The target was a bacterial SnoaL-like domain-containing protein, with this sequence: MKYDLKTNKKNAKEFYEMAYMGKPAEAVQRYVGKEYIQHNPDVENGKKGFIKYFEKMHKEFPDKSIDFVRAIAENDLVSLHTHQVWPDEEEYVTMDFFRFDEQGKIVEHWDAIQKIPQTSKSGNPMY

The site lay on two helical stretches of the target and the loops leading into them. Facing it was a 76-residue minibinder, which started as: GNVPNVEGMTIDEVLDVMKSLNDEDLDELIEENLDFLMELMEEEGIDISEERAFLALKIILQDMLDEKEDREAAQQ

Computed backbone of the complex, before any changes:
């Protein structure tokens, strides 16, 4: 009841897409609340760490794509399953969690990232 | 208003100046010192795109100030 799950899912996707496509400050302004608590060990904490990371990423790798394969939401959490394509045909899957405050703003993030291998014992893609 | 000249200051000194600014004065400080503040960010390892640098600077500087104030309050 406190959390609009449909809107939170939509906002998580838009936030990540905007940041990933080179507009991390705009993404923070629009979608992030009072704080941004980061659990990815390669990213500095806070709004400044987020902006620093994605500004550097976009300068180094402007040609990349992100596709949101699955999104689920419960209470204050949204989980995203993403498929990403990077330069030199490198592909990744991420599993992300975003925590929202009661105003529908993002305040915390966790993820796990895996490079997609060339072969699969199951014969199915990671996405 | 009366926005101090911050050119040549350290980031810590700029943050101290920001403590006394309202939002309009902060905007003016960033606008008038954009190139210098971009150099300061680069020295901090933060490489901001020149397109729409104003917004990134404002968010980053405010986040840094909030963190500084939190540290100071915890030591009170």
């Amino acid at each position: 009841m406190k959390y609009d799950l449909k809107t939170n899912k939509k906002n998580a996707k838009e936030f990540y897409e905007m940041a990933y496509m080179g507009k991390p400050a705009e993404a923070v302004q629009r979608y992030v609340g009072k704080e941004y608590i980061q659990h990815n060990p390669d990213v500095e904490n806070g709004k400044k760490g987020f902006i620093k990371y994605f500004e550097k990423m976009h300068k180094e790798f402007p040609d990349k794509s992100i596709d949101f394969v699955r999104a689920i939401a419960e209470n204050d959490l949204v989980s995203l399953h993403t498929h990403q394509v990077w330069p030199d045909e490198e592909e990744y899957v991420t599993m992300d969690f975003f925590r929202f405050d009661e105003q529908g703003k993002i305040v915390e993030h966790w993820d796990a990232i895996q490079k997609i291998p060339q072969t699969s014992k199951s014969g199915n893609p990671m996405y | 208003g009366n926005v101090p000249n911050v050119e040549g200051m350290t980031i810590d000194e700029v943050l101290d100046v920001m403590k006394s600014l309202n939002d309009e004065d902060l905007d003016e400080l960033i606008e008038e010192n954009l190139d210098f503040l971009m150099e300061l960010m680069e020295e901090e390892g933060i490489d901001i795109s020149e397109e729409r640098a104003f917004l990134a600077l404002k968010i980053i500087l405010q986040d840094m100030l909030d963190e500084k104030e939190d540290r100071e309050a915890a030591q009170q």

One side of the site ran from target G22 to Q29 and the other from target G46 to K59, mixing nonpolar side chains with lysines and glutamates. All structures and binding changes here were computed, and none was measured experimentally. Each mutant was built on the best design so far and compared with it. Residues belong to the binder unless marked as the target's.

## Mutant 1: S49D+I59V

S49D+I59V was a poorer predicted binder than the starting design. In the loop before helix 3, D49 kept serine's backbone hydrogen bond to target E55. On helix 3, I59 had rested against target A25, V28, K47 and I51, of which valine reached only V28 and I51. Elsewhere, E44 gained a backbone hydrogen bond to target K52, while target K48 lost its packing with D63 and its salt bridge with E67. This mutant alone could not separate the two substitutions.

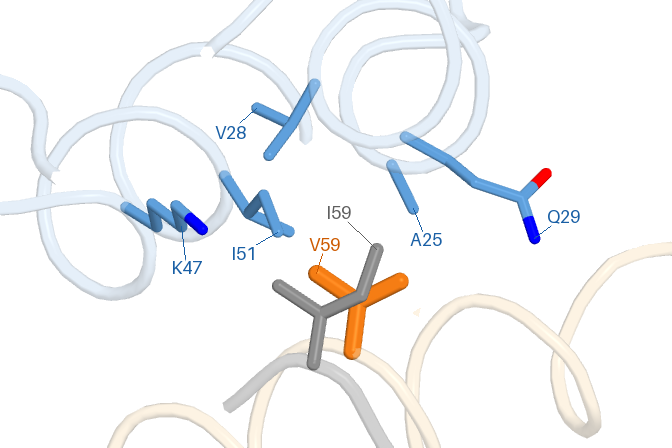
I59V beside target A25, V28, Q29, K47 and I51, with the old side chain in gray, the new one in orange and target residues in blue. In every panel, a dashed line is a polar contact in that particular model; the discussion ignores those that don't recur across predictions.

## Mutant 2: I59L

I59L was predicted to impair binding. Leucine still met target A25, V28 and I51, but lost target K47. Since leucine and isoleucine are the same size and differ in branching, shape probably mattered here as well as hydrophobicity.

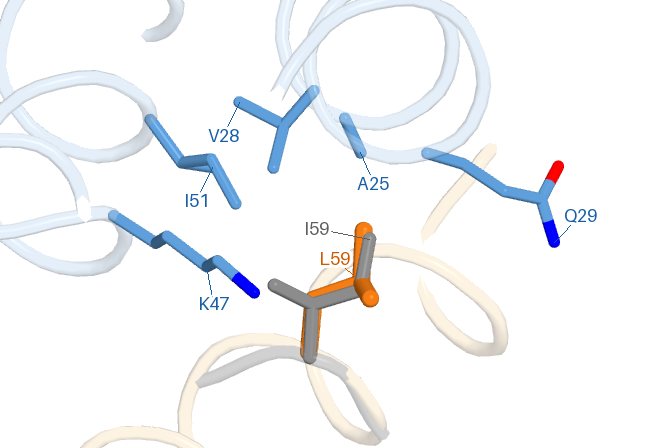
I59L with target A25, V28, Q29, K47 and I51.

## Mutant 3: I59V

On its own, I59V was computed to be unfavorable. One carbon shorter, valine again gave up target A25 and K47, and D63 stopped leaning against target K48. This substitution was therefore harmful even without S49D, likely because it filled the nonpolar patch less completely.

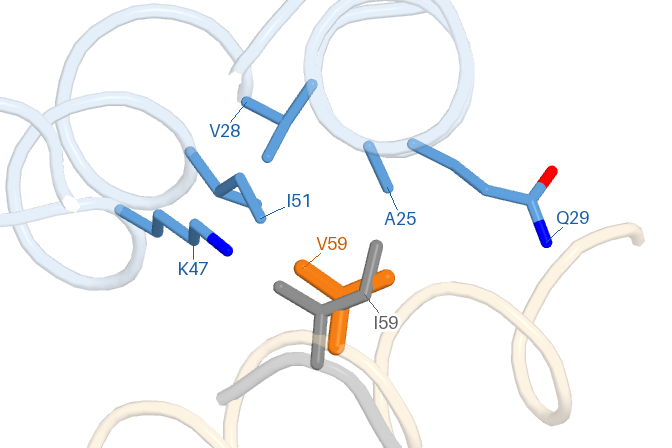
I59V alone, facing target A25, V28, Q29, K47 and I51.

## Mutant 4: R52Y

R52Y was predicted to destabilize the complex. The arginine, on helix 3, had formed a salt bridge with target E26, whereas tyrosine lay against target K23. The ring's packing apparently did not make up for the polar interaction it replaced.

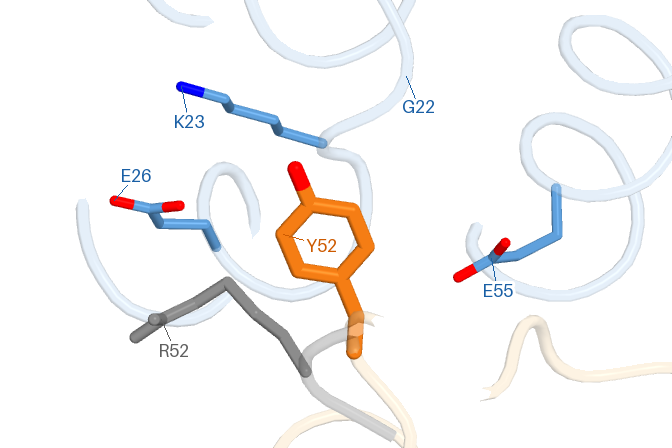
R52Y near target G22, K23, E26 and E55.

## Mutant 5: R52K

R52K made a much poorer predicted binder. Lysine kept the charge but only grazed target E26, and the salt bridge was gone. Positive charge alone was evidently not enough, which suggested that the geometry and hydrogen bonding of the side chain's tip mattered.

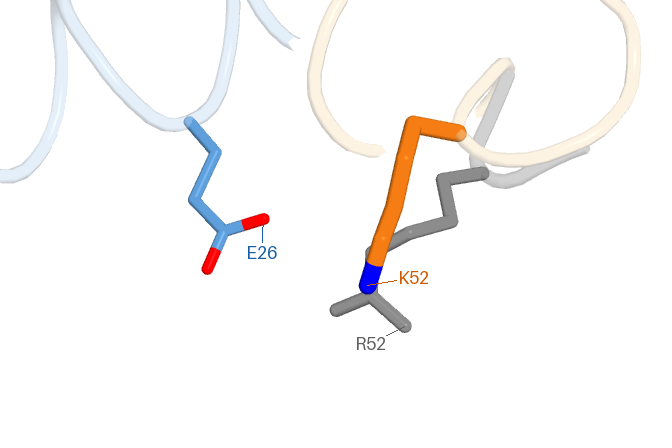
R52K next to target E26.

## Mutant 6: D47E

D47E left predicted binding essentially unchanged. This loop residue kept its salt bridge with target K59, although it no longer nestled against that lysine. Either acid seemed able to supply the charge pairing, and D47 was retained.

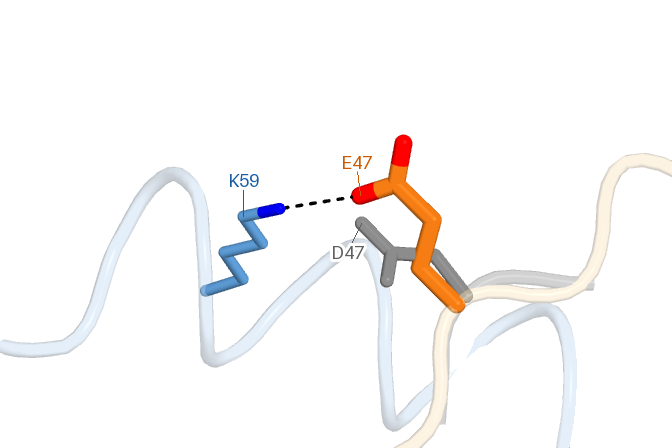
D47E alongside target K59.

## Mutant 7: G45E

G45E was computed to be neutral. Glycine and glutamate alike made only glancing contact with target K52 from the loop. The salt bridge between E67 and target K48 disappeared without an evident cost, hinting that it contributed little. The substitution was not kept.

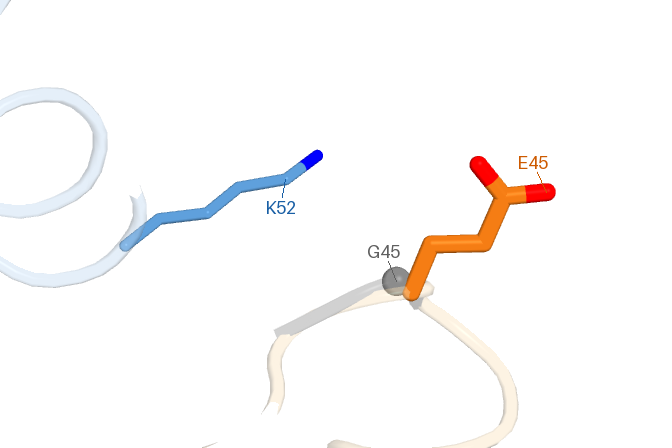
G45E near target K52.

## Mutant 8: I60V

Shortening a helix 3 side chain with I60V was predicted to impair binding. Valine sat against target K48 and I51 just as isoleucine had, so no lost partner explained the result. The smaller side chain may simply have buried less surface.

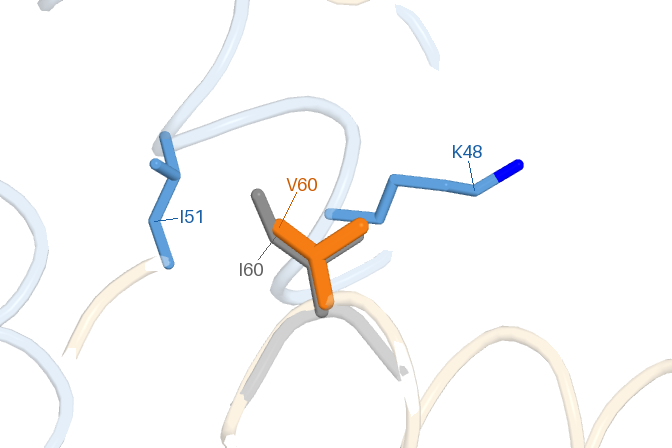
I60V against target K48 and I51.

## Mutant 9: E28Q

E28Q made no appreciable difference to predicted binding. Neither residue at this helix 2 position had a lasting contact with the target, consistent with its charge mattering little. The starting design remained the best design so far.

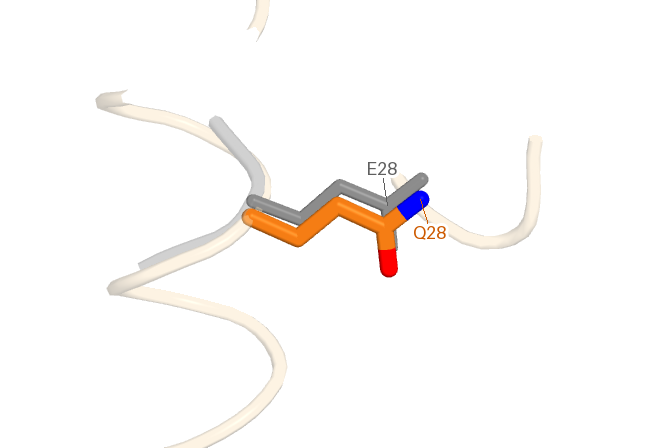
E28Q, with no target residue close enough to be drawn.

## Mutant 10: G45L+R52Q

Together, G45L+R52Q were computed to be unfavorable. Position 45 traded a faint contact with target K52 for one with target E55. Q52 lost arginine's salt bridge to target E26 and merely brushed target G22, K23, A25 and E55. Packing was also lost between I46 and target K52, D47 and target K59, and I60 and target I51. This widespread loosening could not be assigned to either substitution alone.

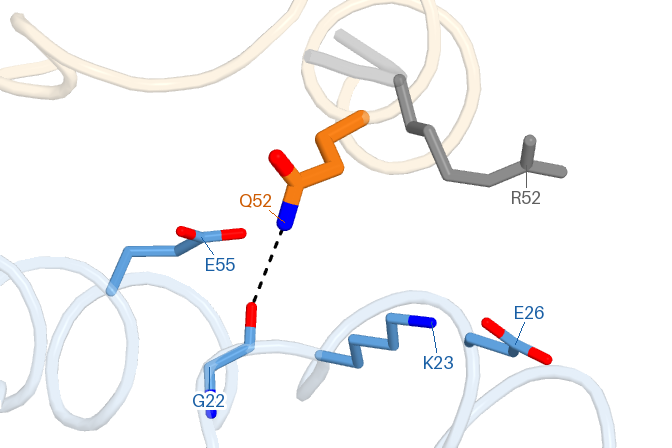
R52Q among target G22, K23, E26 and E55.

## Mutant 11: M64H

The M64H mutant was a poorer predicted binder. Both side chains lay against target K48 from helix 3, so the contacts offered no clear explanation. Flexible, nonpolar methionine may fit along a lysine's hydrocarbon stem better than a rigid, more polar ring.

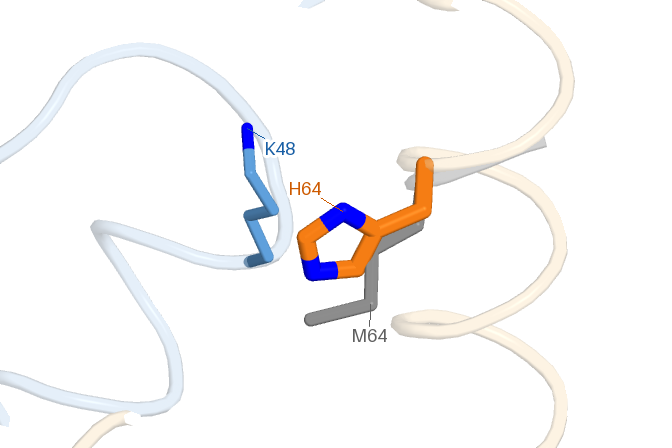
M64H beside target K48.

## Mutant 12: I48L

I48L was predicted to improve binding, and this mutant became the best design so far. In the loop, isoleucine had skimmed target E55 and K59, while leucine skimmed only the former. E44 gained a backbone hydrogen bond to target K52, but S49 lost its own to target E55, and E67 lost its salt bridge with target K48. These mixed changes did not readily explain the gain, though the different branching may have let the loop settle differently.

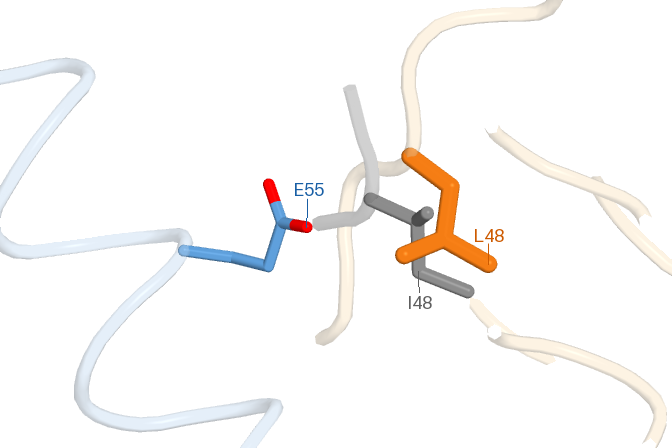
I48L next to target E55.

## Mutant 13: D63T

Added to the I48L design, D63T was predicted to destabilize the complex severely. D63, on helix 3, had rested on target K47 and hydrogen-bonded to the backbone of target K47 and K48. With threonine, the binder could not be placed reliably, so there were no new contacts to interpret.

Those lysines sat at the start of a target helix, where backbone NH groups lack their usual helical partners and a carboxylate can cap them. Neutral, short-reaching threonine was probably unable to take over that role.

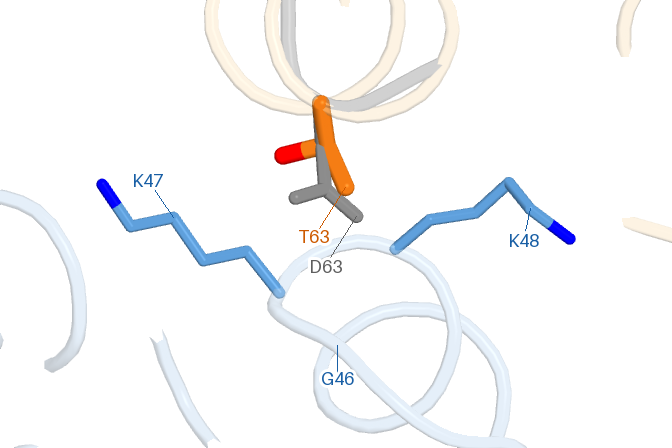
D63T laid onto the earlier design's pose, with target G46, K47 and K48.

## Mutant 14: R52E

The charge reversal R52E gave a better predicted binder and was carried forward with I48L. In the I48L design, arginine had formed salt bridges with target E26 and E55 and a hydrogen bond to the backbone of target G22. Glutamate instead tucked against target K23, P24 and A25 and hydrogen-bonded to the backbone of target A25 and E26. S49 gained hydrogen bonds to target E55, including through backbone, while E44 lost its bond to target K52.

Judging by charge alone would have been misleading, since E52 sat near the like charge of target E55. However, target A25 and E26 lay in the first turn of a helix, and capping their backbone plausibly outweighed the repulsion.

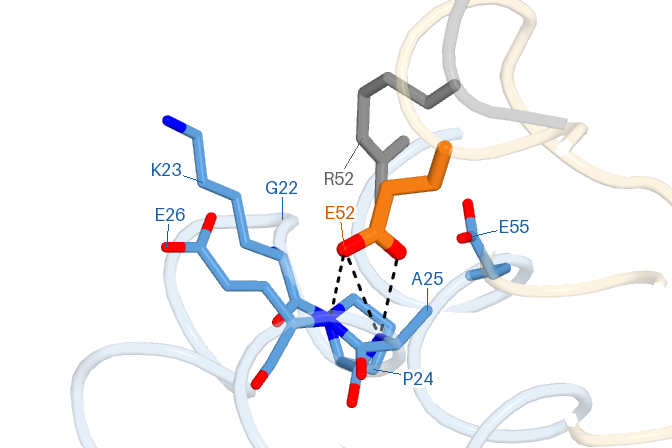
R52E with target G22, K23, P24, A25, E26 and E55.

## Mutant 15: D47E+I59D

D47E+I59D was computed to be strongly unfavorable. D47 had held target K59 through packing, a salt bridge and a backbone hydrogen bond, and I59 had been surrounded by target A25, V28, Q29, K47 and I51. No dependable binding arrangement emerged for the mutant. D47E had been neutral in an earlier background, so I59D was the likelier cause: burying a charge among nonpolar groups is usually costly.

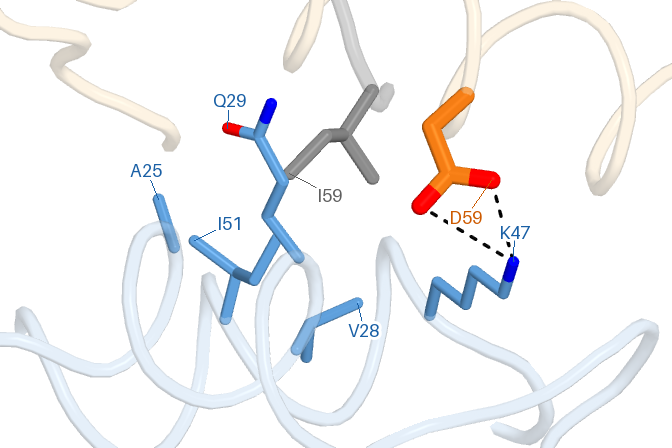
I59D with target A25, V28, Q29, K47 and I51.

## Mutant 16: E52Q+F54H

E52Q+F54H was predicted to impair binding. Glutamine kept the hydrogen bonds to the backbone of target A25 and E26 and removed the like-charge pairing with target E55, but no longer leaned on target P24. Position 54, on helix 3, had no persistent target contact before or after. A neutral amide may cap a helix less well than a carboxylate, or histidine may have disturbed the binder's own packing. Neither substitution was tested alone.

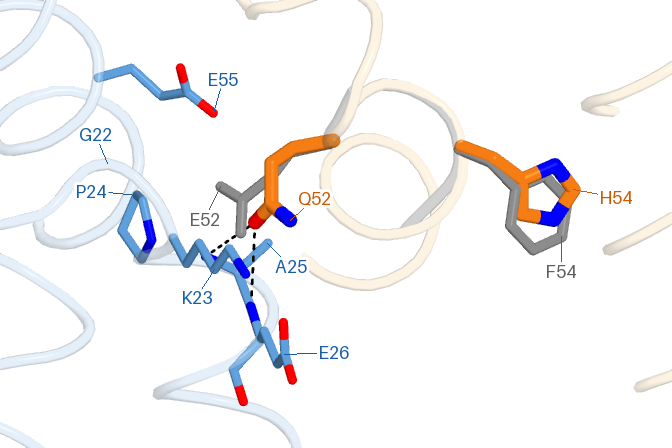
E52Q+F54H with target G22, K23, P24, A25, E26 and E55.

## Mutant 17: I46Y+D63E

I46Y+D63E was predicted to stabilize the complex, and both substitutions joined I48L+R52E. In the loop, tyrosine lay against target K48 and K52, as isoleucine had. D63 in this background had hydrogen-bonded only to the backbone of target K48, whereas E63 bonded to that of both target K47 and K48 and fitted against target G46 and K47. E44 also regained its backbone hydrogen bond to target K52.

The longer acid may have capped the helix more fully, and the aromatic ring may have covered more of the lysine stems, but their separate contributions were unknown.

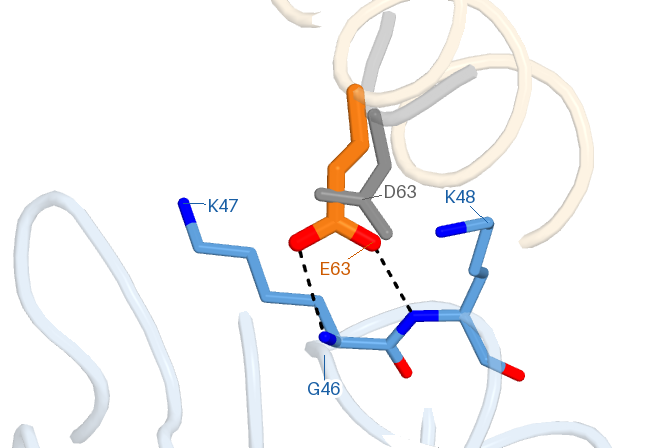
D63E beside target G46, K47 and K48.

## Mutant 18: L48Y

L48Y produced a poorer predicted binder and was dropped. By this stage leucine sat against target E55 and made a backbone hydrogen bond to target K59. Tyrosine had only marginal contact with either, and S49 lost a hydrogen bond to target E55. The bulky ring probably kept the loop from seating closely.

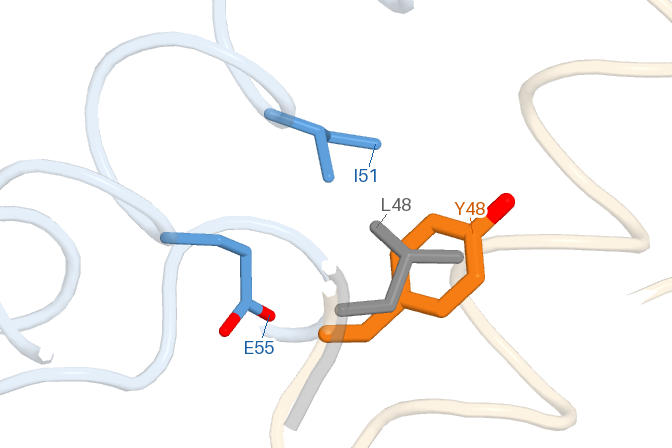
L48Y near target I51 and E55.

## The final design and what the target wants

The best design overall was mutant 17, carrying I46Y+I48L+R52E+D63E. It was a far better predicted binder than the start, with a confidently modelled interface. Its sequence was: GNVPNVEGMTIDEVLDVMKSLNDEDLDELIEENLDFLMELMEEEGYDLSEEEAFLALKIILQEMLDEKEDREAAQQ

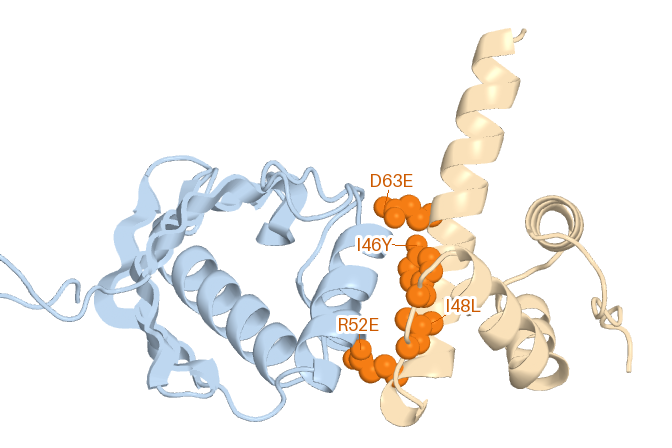
The whole final complex, with the target in pale blue, the binder in pale orange and side chains that differ from the start as orange spheres.

The predictions favored a nonpolar helix face with an acid toward each end. At its center, I59 fitted among target A25, V28, K47 and I51, flanked by I60 and M64 on target K48 and by L55, which was never varied, on target A25, E26 and Q29. Glutamates at 52 and 63 reached the backbone at the start of each target helix, apparently acting as caps.

In the loop, the predictions favored leucine at 48 and accepted either acid at 47 opposite target K59. S49 hydrogen-bonded to target E55, and Y46, tested only together with E63, covered target K48 and K52. Salt bridges from E51 to target K23 and from E67 to target K48 were present, but neither position was substituted.

The changes to avoid, going by the predictions, were smaller or differently branched side chains at 59 and probably a charge there, valine at 60, histidine at 64, and tyrosine at 48 or 52. Among single substitutions, lysine at 52 and threonine at 63 were computed to do the most harm, both at positions where the final design used a carboxylate to hydrogen-bond to the target's backbone.